# Reading a minibinder's interface with a Tsi6 domain protein

An arginine projects from a helix near the end of our target, a bacterial Tsi6 domain-containing protein. It offers a binder two kinds of surface: a positively charged tip and a long, partly greasy stem.

Target sequence: MTKDKAIDIVVYTLEKSFEILQNNSTWQPIVSVRNQLKYILEALRNENDRFKLNEINIGLYAVREFENDYNDFADRLHEVSGICRLMIKGKL

Starting minibinder, 86 residues: MLSEKDKKLYEEIKKKAIEKMDEYVKNYPNIKSMSEEEKNSFFMAITDYALAYVEDLYEGKITPELKKALYDLMDELFEYLKKKDN

In silico complex, binder last:
Amino acid sequence: MTKDKAIDIVVYTLEKSFEILQNNSTWQPIVSVRNQLKYILEALRNENDRFKLNEINIGLYAVREFENDYNDFADRLHEVSGICRLMIKGKL
Amino acid sequence: MLSEKDKKLYEEIKKKAIEKMDEYVKNYPNIKSMSEEEKNSFFMAITDYALAYVEDLYEGKITPELKKALYDLMDELFEYLKKKDN
Repeated sequence: MTKDKAIDIVVYTLEKSFEILQNNSTWQPIVSVRNQLKYILEALRNENDRFKLNEINIGLYAVREFENDYNDFADRLHEVSGICRLMIKGKL
Repeated sequence: MLSEKDKKLYEEIKKKAIEKMDEYVKNYPNIKSMSEEEKNSFFMAITDYALAYVEDLYEGKITPELKKALYDLMDELFEYLKKKDN
């Protein structure tokens, strides 16, 4: 997986997070997921550090909160969570 | 270094994760038609799904040492899917 492909996946997933629920939603899971996706994107673009990548838990949110009602979005979260692991291993 | 309790839990987690991956893959009979890049992204997502599932199931029981071992397990699970696809 190339860095450009990974960026495209994260951008798409972030856009989807605003399509499935209103931009001003206060529902904690979508707020947390949106914040984590923004951080991952910044870290991938070298616009932020990578120190918080080990704290990313969007895969758990996907299983707990999104799988049943937003299945396609949950699949995207698992893809991005996998990208984070590649970043942690220095492969991205 | 894993304790005896953590070694048993690691094997239980690995078994459960493989079960979840096998169940998930059955729903996608057209994997063979995917490009290699699509397969790699798809298998990465499946391994994350399986590990997220077991992490949720075993919440509060995963020590820092076991968590390090589970990062290594990801590579094993990914290779399991690659071999099974062939």

That arginine is R85, and it shares the site with target residues such as H78, K89 and R64. The binder meets them mainly through its second and third helices. Each trial makes a mutation in the parent sequence, the best design so far. All structures and binding effects described here come from computational prediction, not from experiments at the bench.

## Trial 1: D48Y

Q: What happens when an aspartate in binder helix 2 becomes tyrosine?

A: D48Y ranks far lower. Binder D48 hydrogen bonds to target H78 and S81 and forms a salt bridge with R85. With tyrosine, no reliable binding arrangement is predicted. A bulky, neutral ring probably cannot stand in for the compact carboxylate.

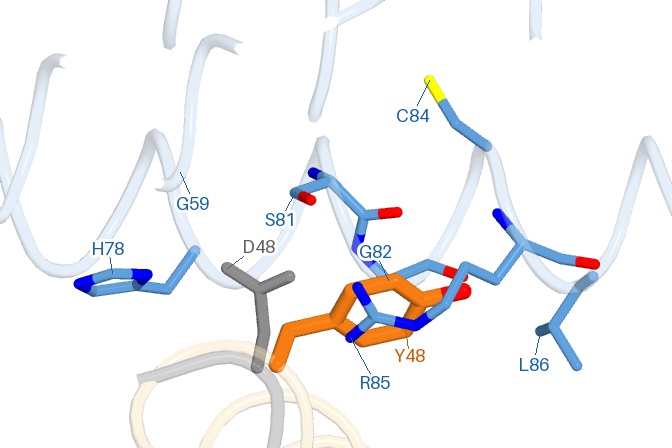
D48Y overlaid on the parent pose, with the old side chain gray, the new one orange, and target residues including H78, S81 and R85 blue. In every panel, a dashed line is a polar contact in that particular model; the text goes by what most predictions agree on, which may be fewer bonds.

## Trial 2: D75K

Q: How does reversing a charge in binder helix 3 play out?

A: D75K ranks far below the parent sequence. Binder D75 pairs with target K89, whereas the lysine variant cannot be placed with confidence. The likely cause is repulsion where there had been a salt bridge.

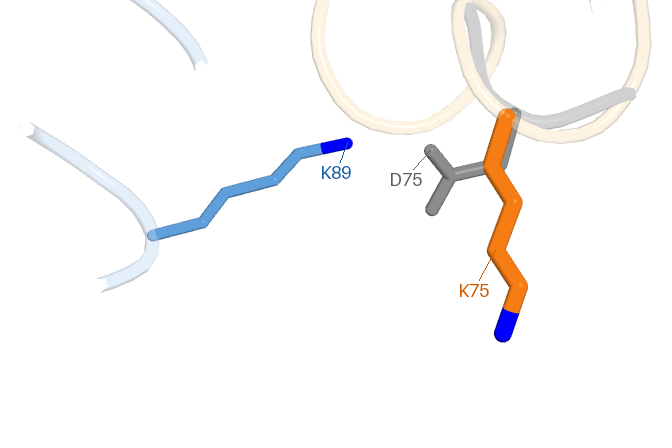
Binder mutation D75K overlaid on the parent pose beside target K89.

## Trial 3: E55W

Q: What does tryptophan do in place of a helix 2 glutamate?

A: E55W ranks lower. Binder E55 only grazes target L60, while tryptophan rests against it. The added hydrophobic contact apparently does not make up for losing the glutamate.

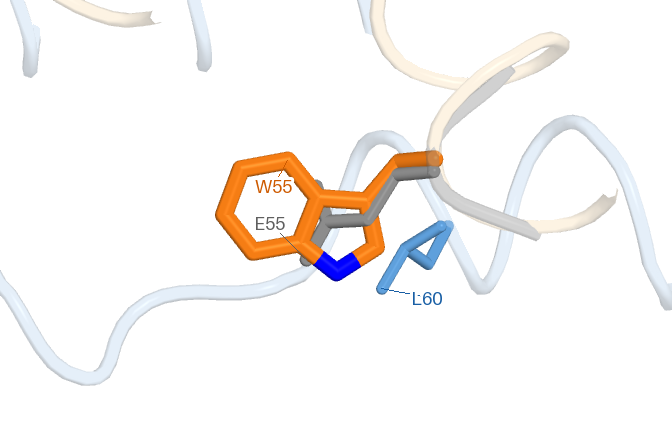
E55W next to target L60.

## Trial 4: E55V

Q: And valine at the same position?

A: E55V also ranks lower. Like glutamate, valine hardly reaches target L60. Elsewhere, binder Y49 gains a hydrogen bond to target E67, but binder Y24 loses its bond to target D75, and binder A45 and A52 lose their packing against target E79 and G59, respectively. These indirect changes may contribute.

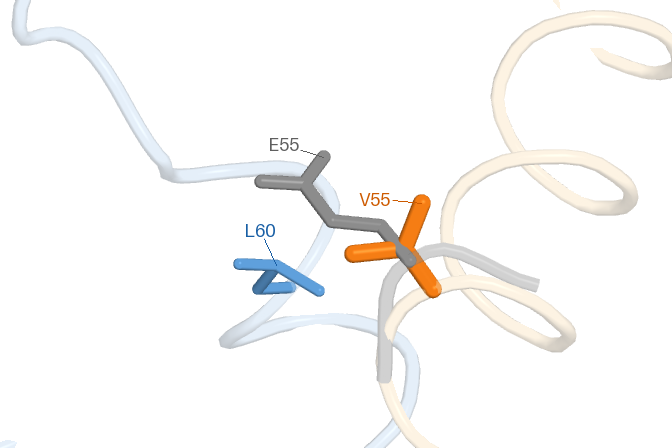
E55V beside target L60.

## Trial 5: E59P

Q: How does proline fare in the loop after binder helix 2?

A: With E59P, the design ranks lower. Binder E59 makes a salt bridge to target R64, while proline finds no lasting partner. That loss plausibly matters, though other contacts change too: binder D72 gains a bridge to target K89, and binder Y24 loses its hydrogen bond to target D75.

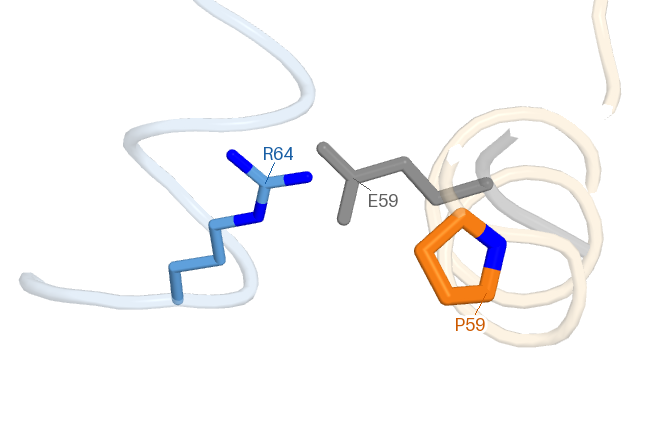
E59P with target R64.

## Trial 6: E55R

Q: What if binder position 55 carries a positive charge?

A: E55R ranks far lower. The glutamate merely brushes target L60, yet with arginine the predicted complex becomes uncertain. Charge may explain the pattern: both neutral replacements rank lower and the positive one far lower, perhaps because target R64 lies a helical turn from L60.

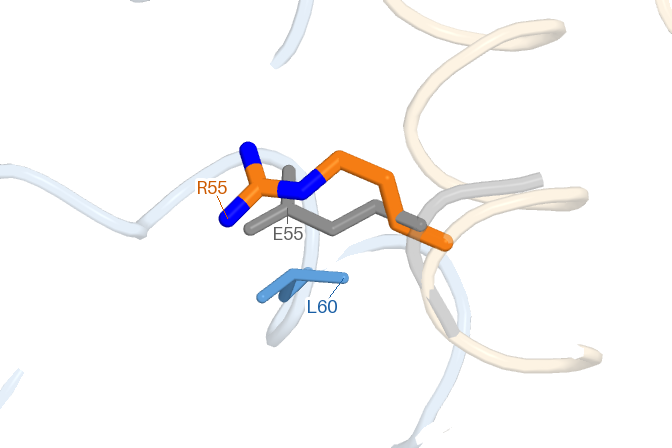
E55R near target L60.

## Trial 7: Y71F

Q: What comes of removing the hydroxyl from a helix 3 tyrosine?

A: Y71F ranks far higher and becomes the parent sequence. Binder Y71 lies against target R85, and phenylalanine extends that contact to I88 and K89. An isoleucine flanked by arginine and lysine stems offers a nonpolar patch, which seems to suit a ring with no polar group to satisfy.

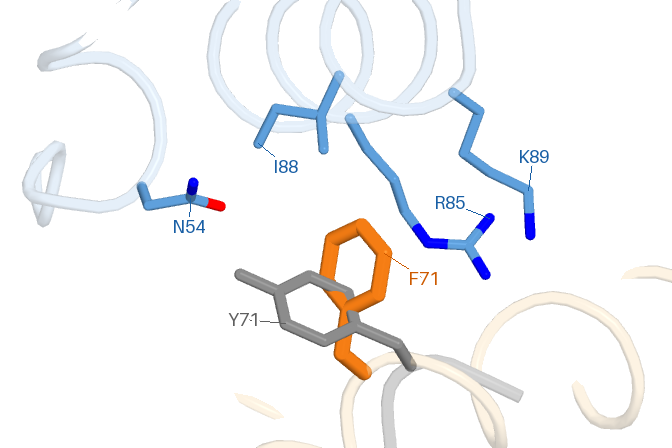
Y71F among target N54, R85, I88 and K89.

## Trial 8: E37D

Q: Does shortening an acidic side chain in helix 2 matter?

A: E37D ranks about the same and is not kept. Binder E37 leans on target K5, which the shorter aspartate scarcely reaches. Close packing here appears to contribute little.

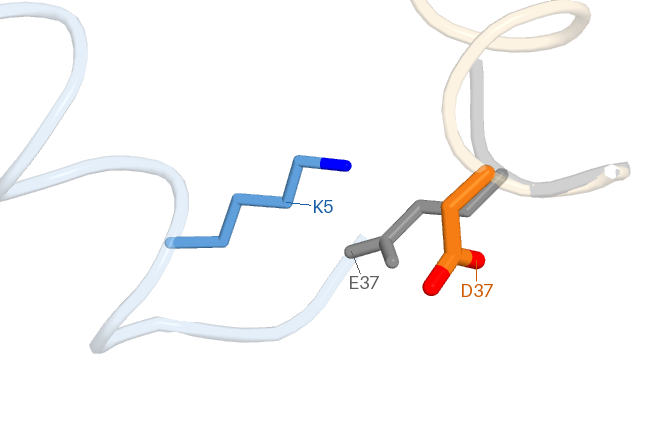
E37D alongside target K5.

## Trial 9: S41H

Q: How does histidine compare with serine at binder position 41?

A: S41H ranks lower. Serine's hydrogen bond to target E79 gives way to histidine packing against target M1 and K5, while binder M74 picks up target K89. The ring may be too large to sit comfortably where serine does.

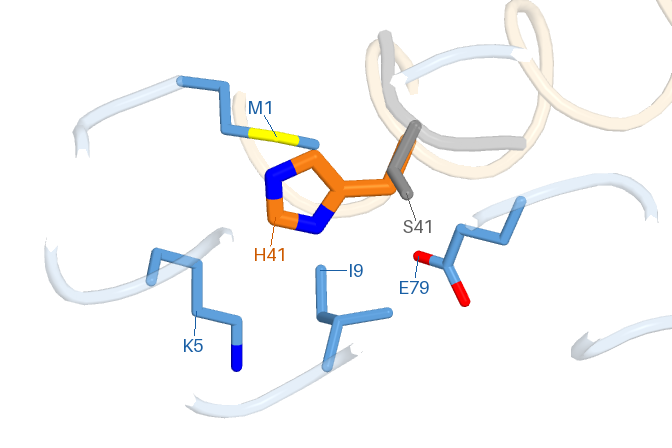
S41H with target M1, K5, I9 and E79.

## Trial 10: Y49Q

Q: What changes when glutamine replaces a helix 2 tyrosine?

A: Y49Q leaves the ranking essentially unchanged, so the parent sequence stays. Both side chains sit against target H78, suggesting that this contact does not require an aromatic ring.

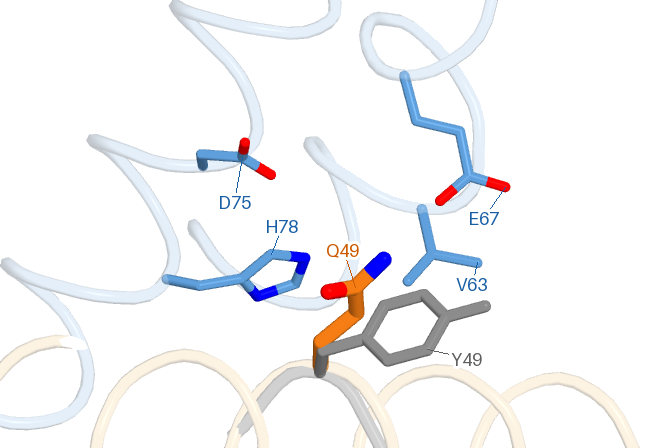
Y49Q near target V63, E67, D75 and H78.

## Trial 11: D48Y

Q: How does tyrosine at position 48 behave now that the binder carries F71?

A: Once again, D48Y ranks far lower. The aspartate hydrogen bonds to target H78 and S81 and nestles against both, while the variant has no dependable predicted placement. The broader packing on helix 3 does not seem to compensate for this polar anchor.

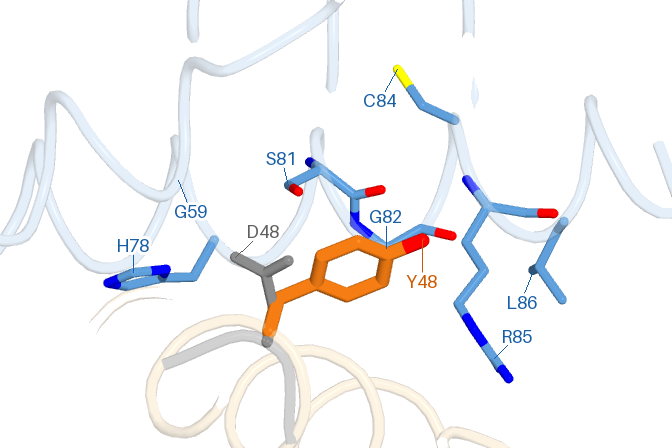
D48Y overlaid on the parent pose, near target H78, S81, G82 and R85.

## Trial 12: F71M

Q: What about a flexible hydrophobic side chain at binder position 71?

A: F71M ranks below the parent sequence. Phenylalanine spans target R85, I88 and K89, but methionine retains only I88. Taken with the tyrosine comparison, this suggests that a broad, flat shape matters as well as nonpolar character.

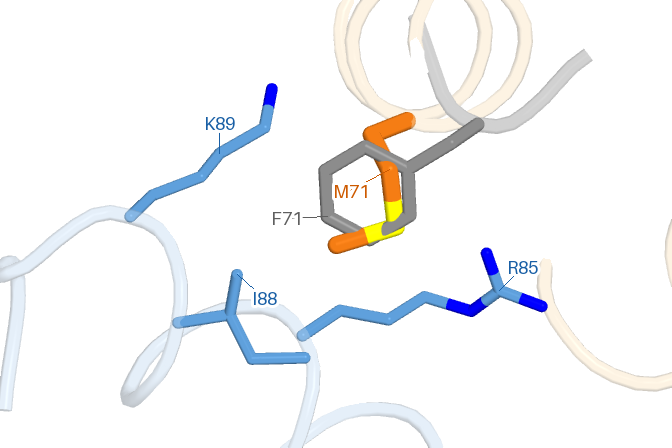
F71M beside target R85, I88 and K89.

## Trial 13: A52Y

Q: What follows when a helix 2 alanine grows into tyrosine?

A: A52Y ranks lower. Binder A52 sits against target G59, and tyrosine touches L60 as well. Glycine has no side chain and lets helices approach closely, so a large ring opposite it may disturb the fit despite adding contact.

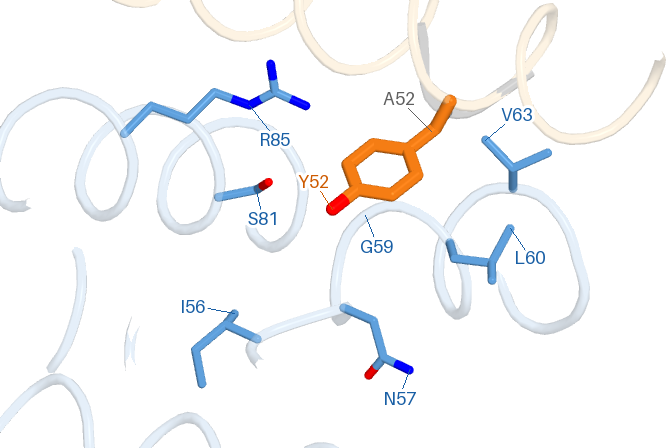
A52Y with target residues including G59, L60 and V63.

## Trial 14: Y53V

Q: What is the effect of shrinking the neighboring tyrosine to valine?

A: Y53V ranks roughly level with the parent sequence and is not carried forward. Valine settles against target V63, which tyrosine only skims, and binder Y28 gains a hydrogen bond to target D75. The contacts do not explain why the ranking holds still.

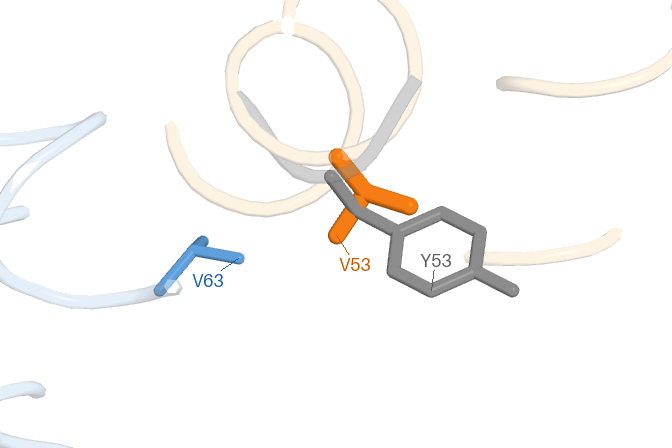
Y53V next to target V63.

## Trial 15: M74A

Q: How does the design respond to trimming a helix 3 methionine to alanine?

A: M74A ranks higher and joins Y71F in the parent sequence. Both residues contact target R85, so the contacts alone give no reason. Possibly alanine, a good helix former, supports the same packing without a long, flexible side chain to immobilize.

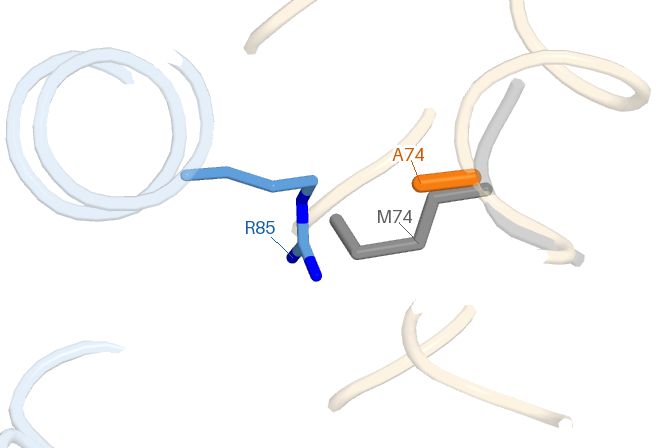
M74A beside target R85.

## Trial 16: Y49R

Q: What does arginine do at binder position 49?

A: Y49R ranks higher and is carried forward. Arginine preserves the packing against target H78 and adds a salt bridge to target E67. Meanwhile, the hydrogen bond to target D75 passes from binder Y24 to Y28. Since neutral glutamine makes little difference here, the charge pair is the likely benefit.

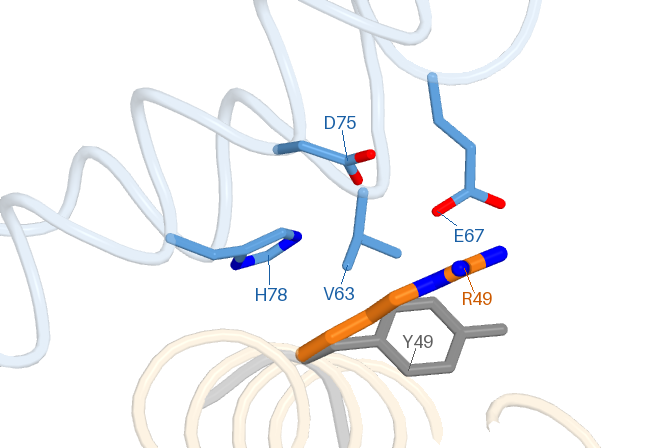
Y49R among target V63, E67, D75 and H78.

## Trial 17: S41V

Q: How does valine fare at binder position 41?

A: S41V ranks about the same, and serine stays. In this parent sequence, serine only lightly touches target M1, I9 and E79. Valine fits against them more closely, and binder M44 reaches target I83. The position seems to tolerate a compact side chain without rewarding extra packing.

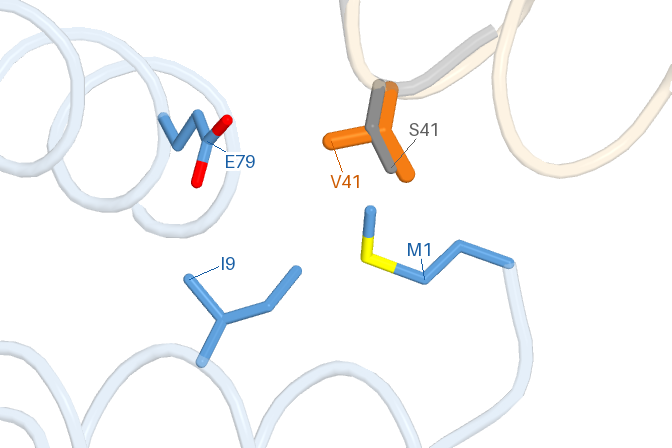
S41V with target M1, I9 and E79.

## Trial 18: E37W

Q: What happens with tryptophan at binder position 37?

A: E37W ranks far lower. Glutamate contacts target K5, whereas tryptophan lies against target M1 and E79, and the whole binder shifts. Binder M44 loses those same two partners, and binder Y28 loses its hydrogen bond to target D75, although new contacts form with target G59 and V63. The large ring may push the binder into a less favorable position.

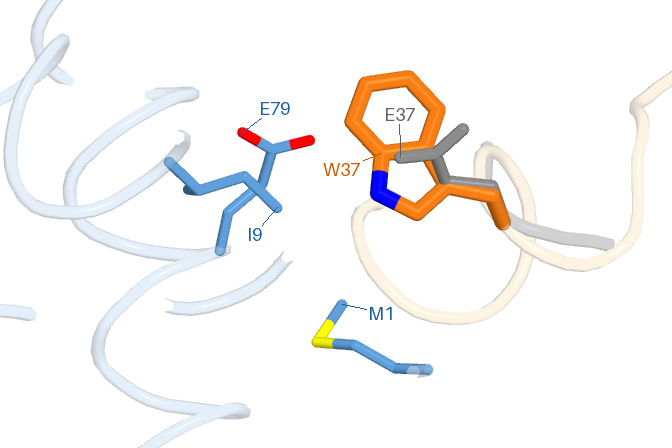
E37W near target M1, I9 and E79, with the earlier binder overlaid on the variant's pose.

## Y49R+Y71F+M74A

The best design of the series carries Y49R+Y71F+M74A. It ranks far higher than the start, and its interface is predicted with confidence.

Final sequence: MLSEKDKKLYEEIKKKAIEKMDEYVKNYPNIKSMSEEEKNSFFMAITDRALAYVEDLYEGKITPELKKALFDLADELFEYLKKKDN

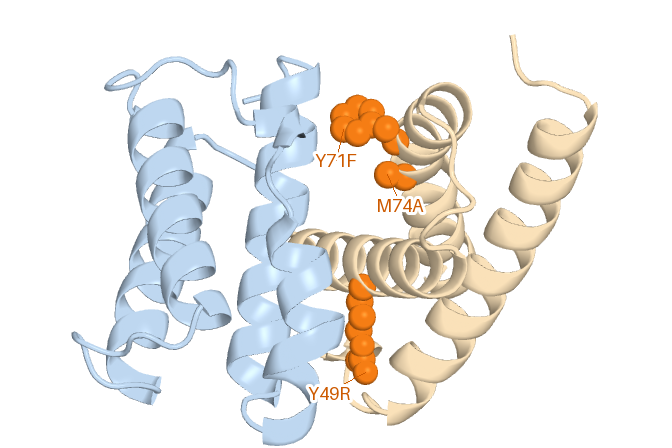
The whole final complex, with the target pale blue, the binder pale orange, and the side chains of Y49R+Y71F+M74A as orange spheres.

## What this target wants from a binder

The predictions favor matched charges across the interface. At its center, binder D48 supplies a short acidic side chain to target H78, S81 and R85. Binder D75 pairs with target K89, binder D56 and E59 with target R64, and binder R49 with target E67. Glutamate is also preferred at binder position 55.

Around these charges, the predictions favor nonpolar side chains sized to the surface. Binder F71 covers target R85, I88 and K89, alanine suits binder position 74 beside it, and binder A52 fits opposite target G59. Binder M44 and A45 add packing around target E79, though neither is varied here.

The changes to avoid, by these predictions, are positive charge at binder positions 55 and 75, proline at 59, and bulky rings at 37, 41, 48, 52 and 55. Touching more of this target does not reliably improve predicted binding unless charge and shape also match.